The site on the PBS-linker domain of the Pyropia yezoensis phycobiliprotein ApcE posed a problem of mixed chemistry. Exposed aromatic rings lay among acidic and basic side chains, so a binder had to cover nonpolar surface while accommodating charges of both signs.

Target sequence: QVRPKSAGSLGPKIFKLSNALIKSDSSQNFENSVEVVTKVAYLRVFGREVYQEEKLILKPIESQLKDNQITVREFVRQLAKSSIFRSLYWEPLYICKAIEYIHNRLLGRPTYGRQEINKYFDIAYKQGYYQVIDTIIDSSEYTETFGDNTVPYERYSTPAGVALRSLRPGIIDQRFKKVIASK

Starting design, a minibinder of 63 residues: MFEGMTIKEGAEYLKKNATPESFRDLFKDFLEANKKKKPSPRYYQFKNILKYFTEEEIKKFLQ

Predicted starting complex, target first:
Amino acid sequence: QVRPKSAGSLGPKIFKLSNALIKSDSSQNFENSVEVVTKVAYLRVFGREVYQEEKLILKPIESQLKDNQITVREFVRQLAKSSIFRSLYWEPLYICKAIEYIHNRLLGRPTYGRQEINKYFDIAYKQGYYQVIDTIIDSSEYTETFGDNTVPYERYSTPAGVALRSLRPGIIDQRFKKVIASK
Amino acid sequence: MFEGMTIKEGAEYLKKNATPESFRDLFKDFLEANKKKKPSPRYYQFKNILKYFTEEEIKKFLQ
């Protein structure tokens, strides 16, 4: 049971869109607002706020979420398949490194090591990028952890103080970002 | 590529394991990376892999 409390709370905040056909008490807290869920999904999946020009790319799938045509799970899938995510976490990276970052963004954890990396490396080369994304999103782990309506969150957080790296997006890849920027 | 693979080994792996769909996917990323002001390490890796492909091998996958 996760407590979606405010600042000062331990662990990541859990953002969940209400069940399909969300209506009745729609003046709810941020857990039920599609606008909040959308913004959090952008921030957590892309690791940053989206740029104005990127909003044009995202508008169709955002509208589908607002119109209850897709779940948060499907929204996340489409974000991960977008050119925005691909340019951030796939195109500029060696595939094994990309797989590691994609796990952090979509499952909230690093890979379990070489065997898991090799699995997705094979998928990428035999089936392609979209199947890498689909295999993660369709996994039983994703279903059991986030279901259809929870925005992915960092999962290996520990109590007070030890979770600092999960509270600072990109801490694991800060050194990597510095290396890329220096080139 | 699996850790420890040389570029030549990666090329042979790709030739043996890629489908037209997966190769086109990787090739599309390569072409997009070529348009950028600062090509990525991924671009150079794939460029070097393609040195081990003939044009006919590439065309075979891109059909």

All structures and all effects of sequence changes described here were computed rather than measured.

In the starting model, the binder's N-terminal loop and first helix lay along the target helix bearing Arg114, Phe121 and Tyr125. Its second helix reached target Arg86 and Trp90, and its third met the target loop from Glu91 to Tyr94. Each step made one swap in the best design so far.

The R42H variant, altered in the third helix, was predicted to engage the target less strongly than the starting design and was dropped. Binder Arg42 had hydrogen-bonded to the backbone of target Trp90 and Leu93 while lying against Glu91, Pro92, Leu93 and Ile95. With histidine, the binder could not be placed reliably. The short ring probably lacked the reach and multiple hydrogen-bond donors of arginine.

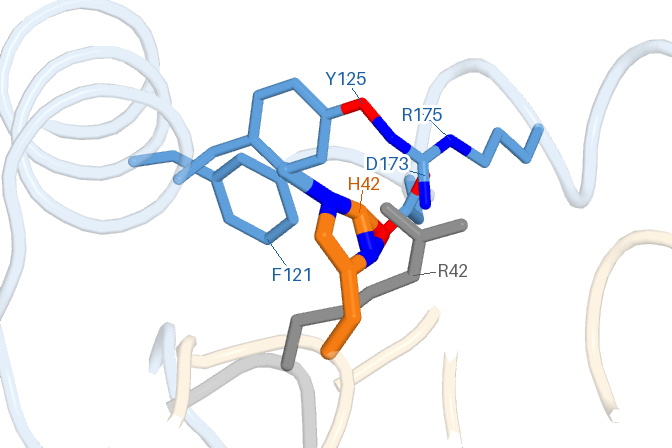
R42H is shown with the old binder laid onto the new pose, the old side chain in gray, the new in orange, and target Phe121, Tyr125, Asp173 and Arg175 in blue. Dashes in these pictures mark polar contacts in a single prediction; only those that persist from model to model count as bonds in the text.

Under D29A, in the second helix, predicted binding was impaired, and the starting design stood. Binder Asp29 had formed a salt bridge with target Arg86 and a hydrogen bond to Trp90. Alanine could make neither, and no dependable pose emerged. Those bonds apparently outweighed any repulsion between the aspartate and nearby target Glu91.

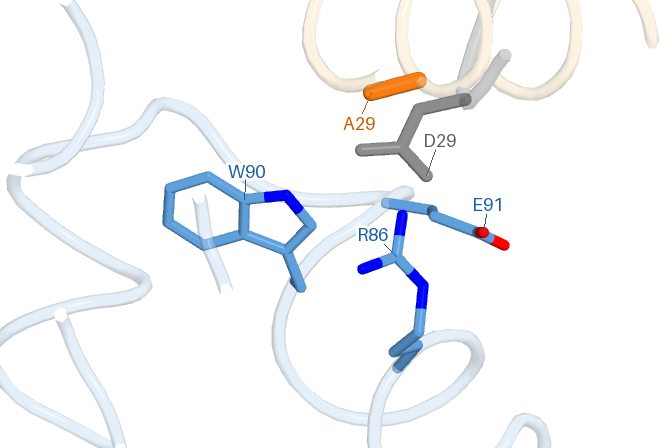
D29A is shown with target Arg86, Trp90 and Glu91.

The binder with E3F, in the N-terminal loop, was expected to bind more avidly and became the best design so far. Binder Glu3 had rested against target Arg114 and formed a salt bridge with it. Phenylalanine gave up the charge pair but still touched Arg114 and also reached target Cys96 and Ile117. Covering this partly nonpolar patch seemed worth more than the salt bridge.

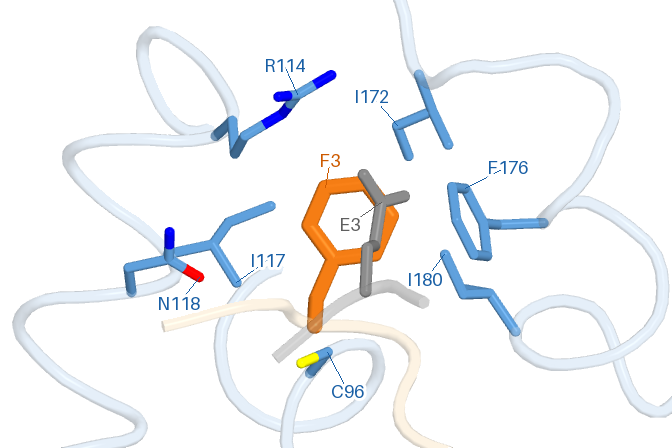
E3F is shown with the old binder laid onto the new pose, near target residues including Cys96, Arg114 and Ile117.

When the binder underwent M1D, its complex was predicted to form less readily, so methionine stayed. Binder Met1 had only grazed target Phe121, and aspartate found no lasting partner. The neighbouring binder residues Phe2 and Phe3 gained contacts with target Tyr125 and Phe121, respectively, but binder Arg42 lost its hydrogen bond to the target Leu93 backbone. The cost may have come from a shift in how the whole binder sat.

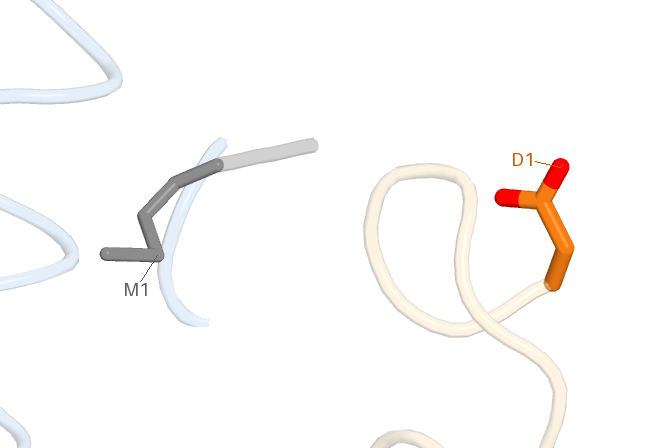
M1D is shown with the old binder laid onto the new pose and no target residue close enough to draw.

What F3Y did, basically, was leave predicted binding about as it was, and Phe3 was retained. Tyrosine kept the contact with target Cys96, exchanged Arg114 and Ile117 for Asn118 and Phe121, and hydrogen-bonded to Asp122. Binder Phe2 also gained contact with target Tyr125. The two rings appeared to offer different but comparable fits, so the added hydrogen bond brought no net gain.

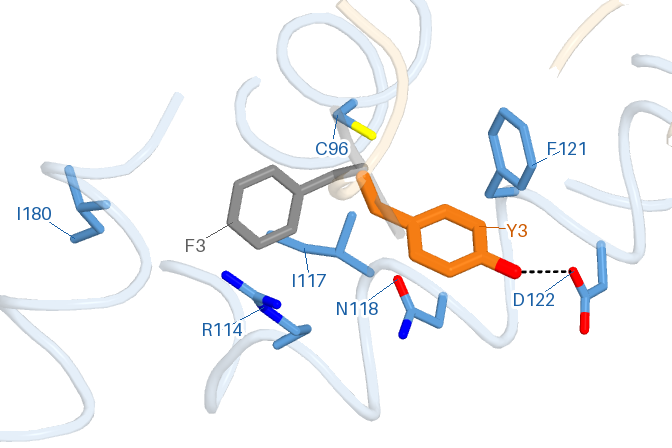
F3Y is shown among target residues including Cys96, Arg114, Phe121 and Asp122.

The D29Y variant engaged the target far less strongly in the prediction than the best design so far and was discarded. The swap removed the second-helix carboxylate that had bonded to target Arg86 and Trp90, and the binder's placement became uncertain. Since both small alanine and large tyrosine fared poorly, loss of the acid was the likely common cause, with bulk perhaps adding to the penalty here.

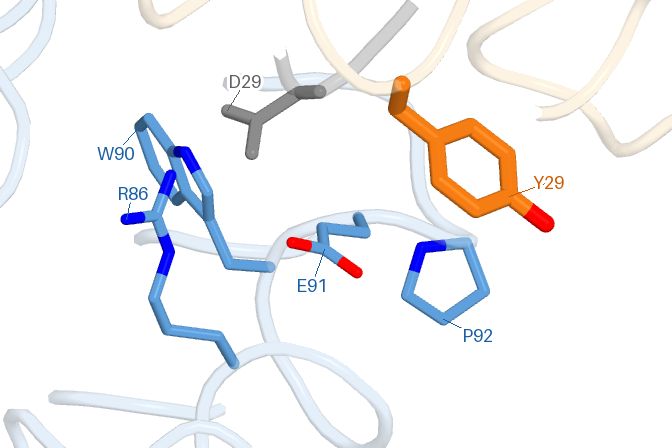
D29Y is shown with target Arg86, Trp90, Glu91 and Pro92.

Under R42W, modelled binding was severely impaired, and arginine stayed. Binder Arg42 had fitted along the target from Trp90 to Ile95, held by its backbone hydrogen bonds, whereas the tryptophan variant gave no trustworthy pose. Size alone was evidently insufficient, perhaps because a rigid indole could not follow the path of a flexible arginine.

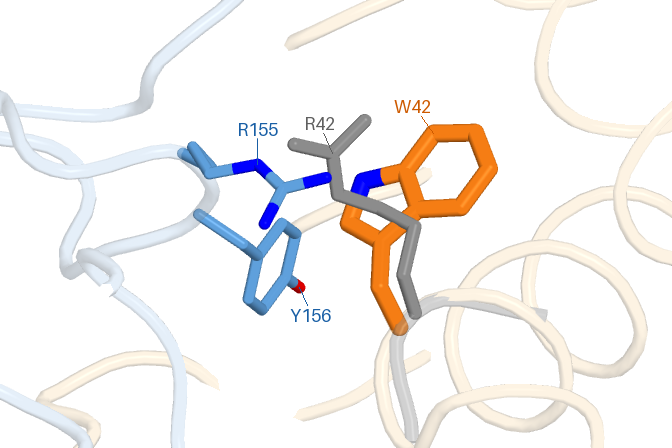
R42W is shown with the old binder laid onto the new pose, beside target Arg155 and Tyr156.

The binder with M1H was expected to bind less avidly than the best design so far and was set aside. Histidine lost the light touch of methionine on target Phe121 and made no stable contact of its own. Binder Ser40 gained a hydrogen bond to the target Pro92 backbone and binder Arg42 met target Tyr94, but binder Phe3 left target Cys96 and Ile117. As with aspartate, the harm seemed largely indirect.

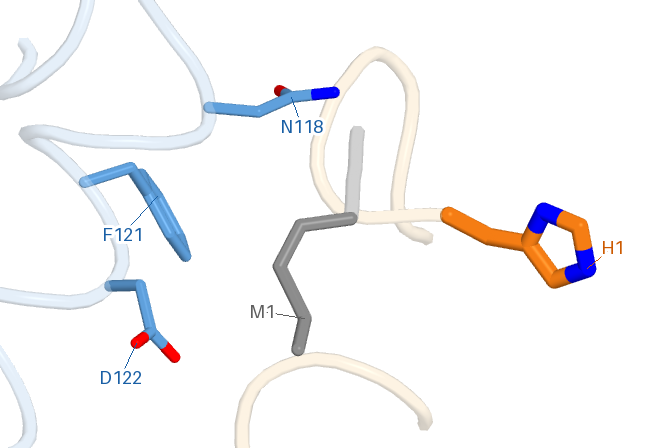
M1H is shown with target Asn118, Phe121 and Asp122.

When the binder underwent R42S, its complex was predicted to form far less readily, and the swap was rejected. No convincing pose was found, and serine was presumably too short to reach the backbone of target Trp90 and Leu93 or to cover the adjoining loop. Together with histidine and tryptophan, it suggested that this position needed arginine's combination of length, charge and hydrogen bonding.

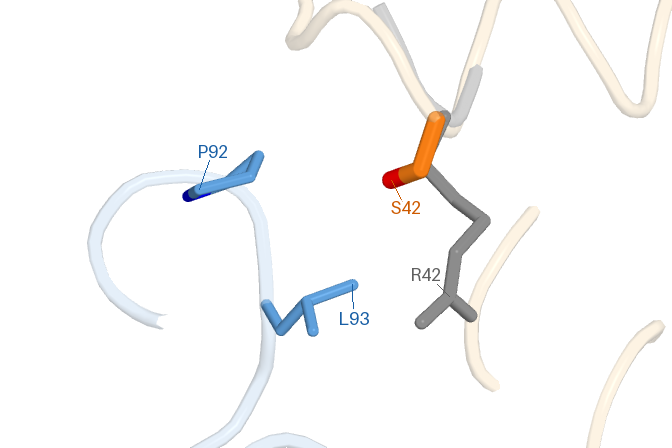
R42S is shown with the old binder laid onto the new pose, beside target Pro92 and Leu93.

What E32D did, in the second helix, was reduce predicted binding, so glutamate remained. Binder Glu32 had leaned on target Glu91 despite their like charges. The shorter aspartate lost that packing yet stayed near the charge, plausibly keeping the repulsion without the compensation. Binder Arg42 also lost its bond to the target Leu93 backbone. New contacts from binder Phe2 to target Arg114 and from binder Ser22 to target Tyr125 did not make up the difference.

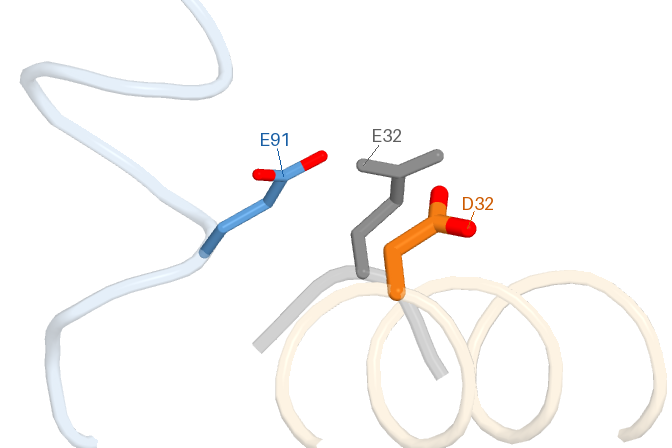
E32D is shown with target Glu91.

The Y13K variant, altered in the first helix, was predicted to engage the target slightly less strongly and was not kept. Binder Tyr13 had lain against target Phe121 and Tyr125 and hydrogen-bonded to Asp122. Lysine still touched both rings and formed a salt bridge with Asp122, which may explain why the loss was small. Meanwhile, binder Phe3 moved from target Cys96, Arg114 and Ile117 to Arg168 and Pro169, and binder Phe2 joined it at Pro169.

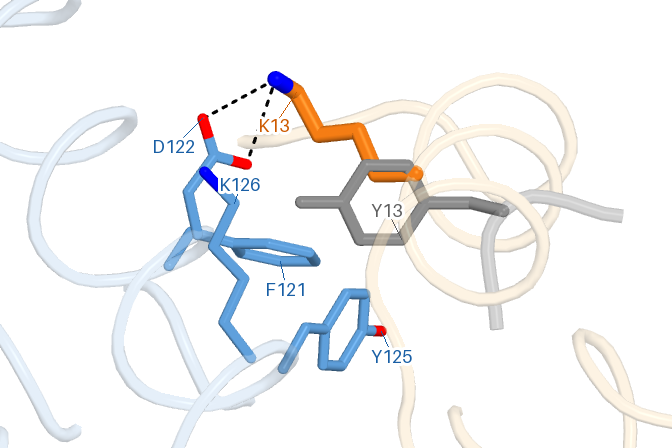
Y13K is shown with target Phe121, Asp122, Tyr125 and Lys126.

Under Q45M, in the third helix, computed binding was greatly impaired, and the swap was dropped. Binder Gln45 had rested on target Tyr94, while the methionine variant had no well-defined pose. That contact alone did not explain so large a loss, since methionine generally packs well against aromatic rings. The polar tip of the side chain may have mattered.

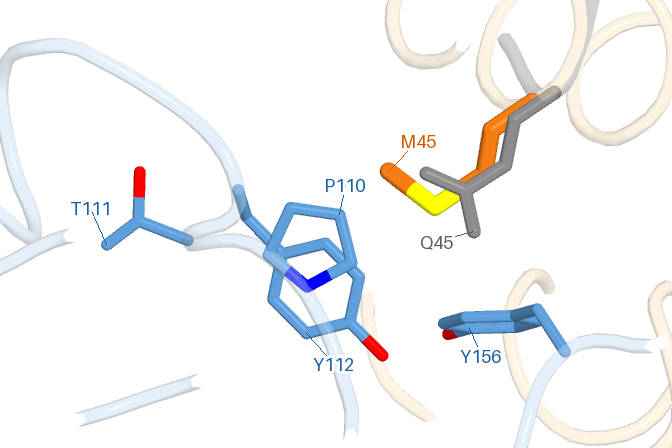
Q45M is shown with the old binder laid onto the new pose, near target Pro110, Thr111, Tyr112 and Tyr156.

The binder with Q45E was expected to bind slightly more avidly, and the swap was carried forward alongside E3F. Glutamate preserved the packing on target Tyr94 and added a hydrogen bond to the backbone of Ile95, although binder Phe3 lost touch with target Cys96. Similar in shape to glutamine but a stronger acceptor, glutamate probably suited a backbone amide that methionine could not satisfy.

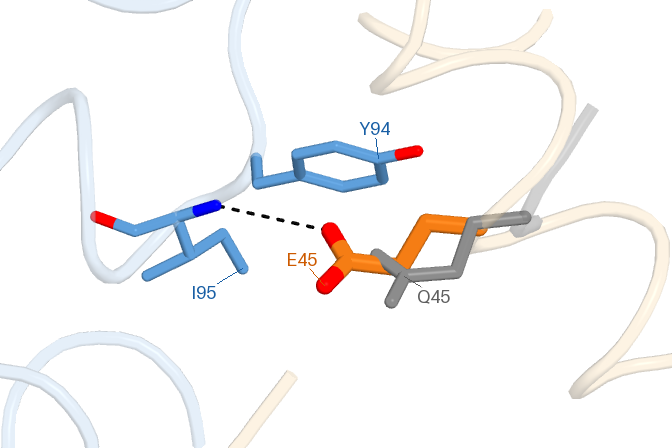
Q45E is shown with target Tyr94 and Ile95.

When the binder underwent F2Y, in the N-terminal loop, its complex was predicted to form slightly more readily, making this the best design so far. Binder Phe2 had touched target Asn118 and Phe121, and tyrosine kept only Phe121. Elsewhere, binder Ser22 gained a hydrogen bond to the target Lys126 backbone, and binder Asp25 settled against target Gly128. The hydroxyl had no evident partner, so the benefit may have come from better seating of the second helix.

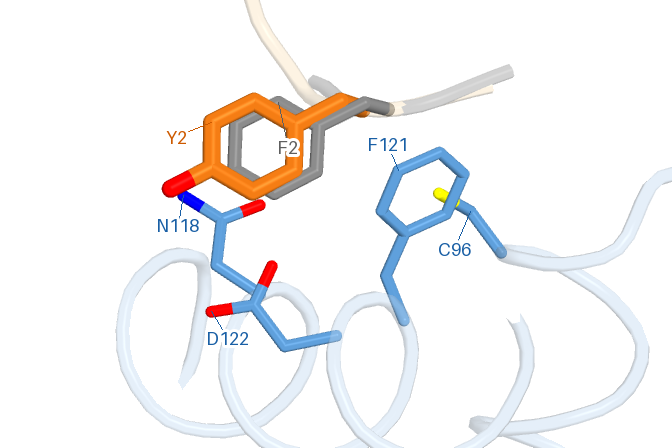
F2Y is shown with target Cys96, Asn118, Phe121 and Asp122.

What K36Q did was leave predicted binding essentially as it was, and lysine was retained. Neither side chain made a persistent target contact from this loop between the second and third helices, consistent with the neutral outcome. Binder Tyr2 gained packing and a backbone hydrogen bond with target Ile95, and binder Phe3 reached target Asp122, while binder Ser22 lost its bond to the target Lys126 backbone.

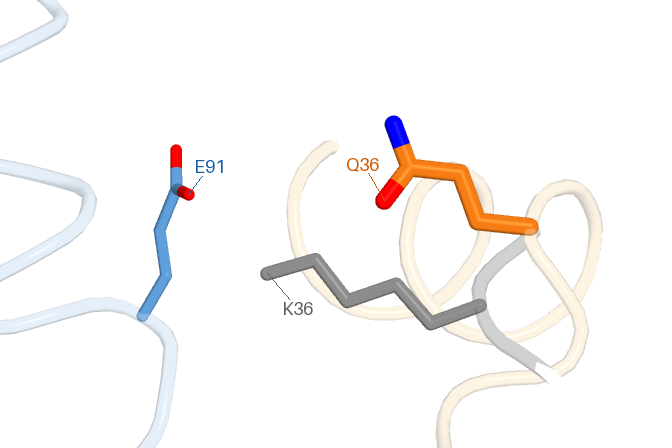
K36Q is shown with target Glu91.

The best design overall carried F2Y+E3F+Q45E. It was predicted to bind far better than the starting design, although its interface was modelled with only moderate confidence.

Final sequence: MYFGMTIKEGAEYLKKNATPESFRDLFKDFLEANKKKKPSPRYYEFKNILKYFTEEEIKKFLQ

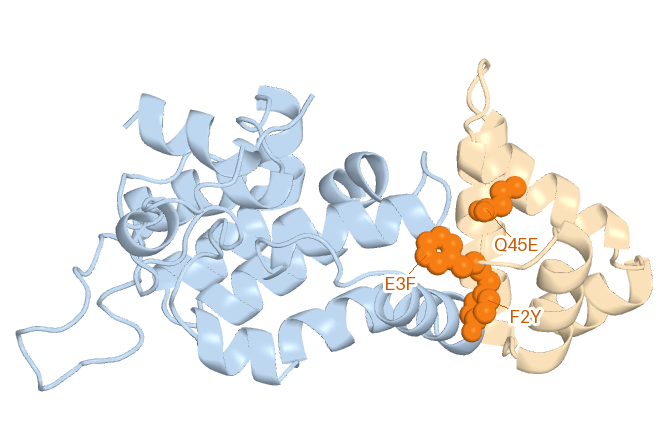
The whole final complex is shown with the target in pale blue, the binder in pale orange and the side chains that differ from the start as orange spheres.

For this target, the predictions favored precise polar anchors beside an aromatic patch. The binder's anchors were Arg42, bonded to the backbone of target Trp90 and Leu93; Asp29, paired with target Arg86 and Trp90; and a polar residue at position 45, where glutamate slightly outdid glutamine against target Tyr94 and Ile95. Along the target helix from Arg114 to Tyr125, they favored phenylalanine or tyrosine at binder position 3 and, by small margins, tyrosine at positions 2 and 13. Binder Ser22, Asp25, Leu14 and Leu26 also lined the interface but were never varied. The swaps to avoid were those that replaced Arg42, removed the acid at position 29 or put methionine at position 45. The predictions also favored keeping Met1 and Glu32, whose modest contacts understated the cost of changing them.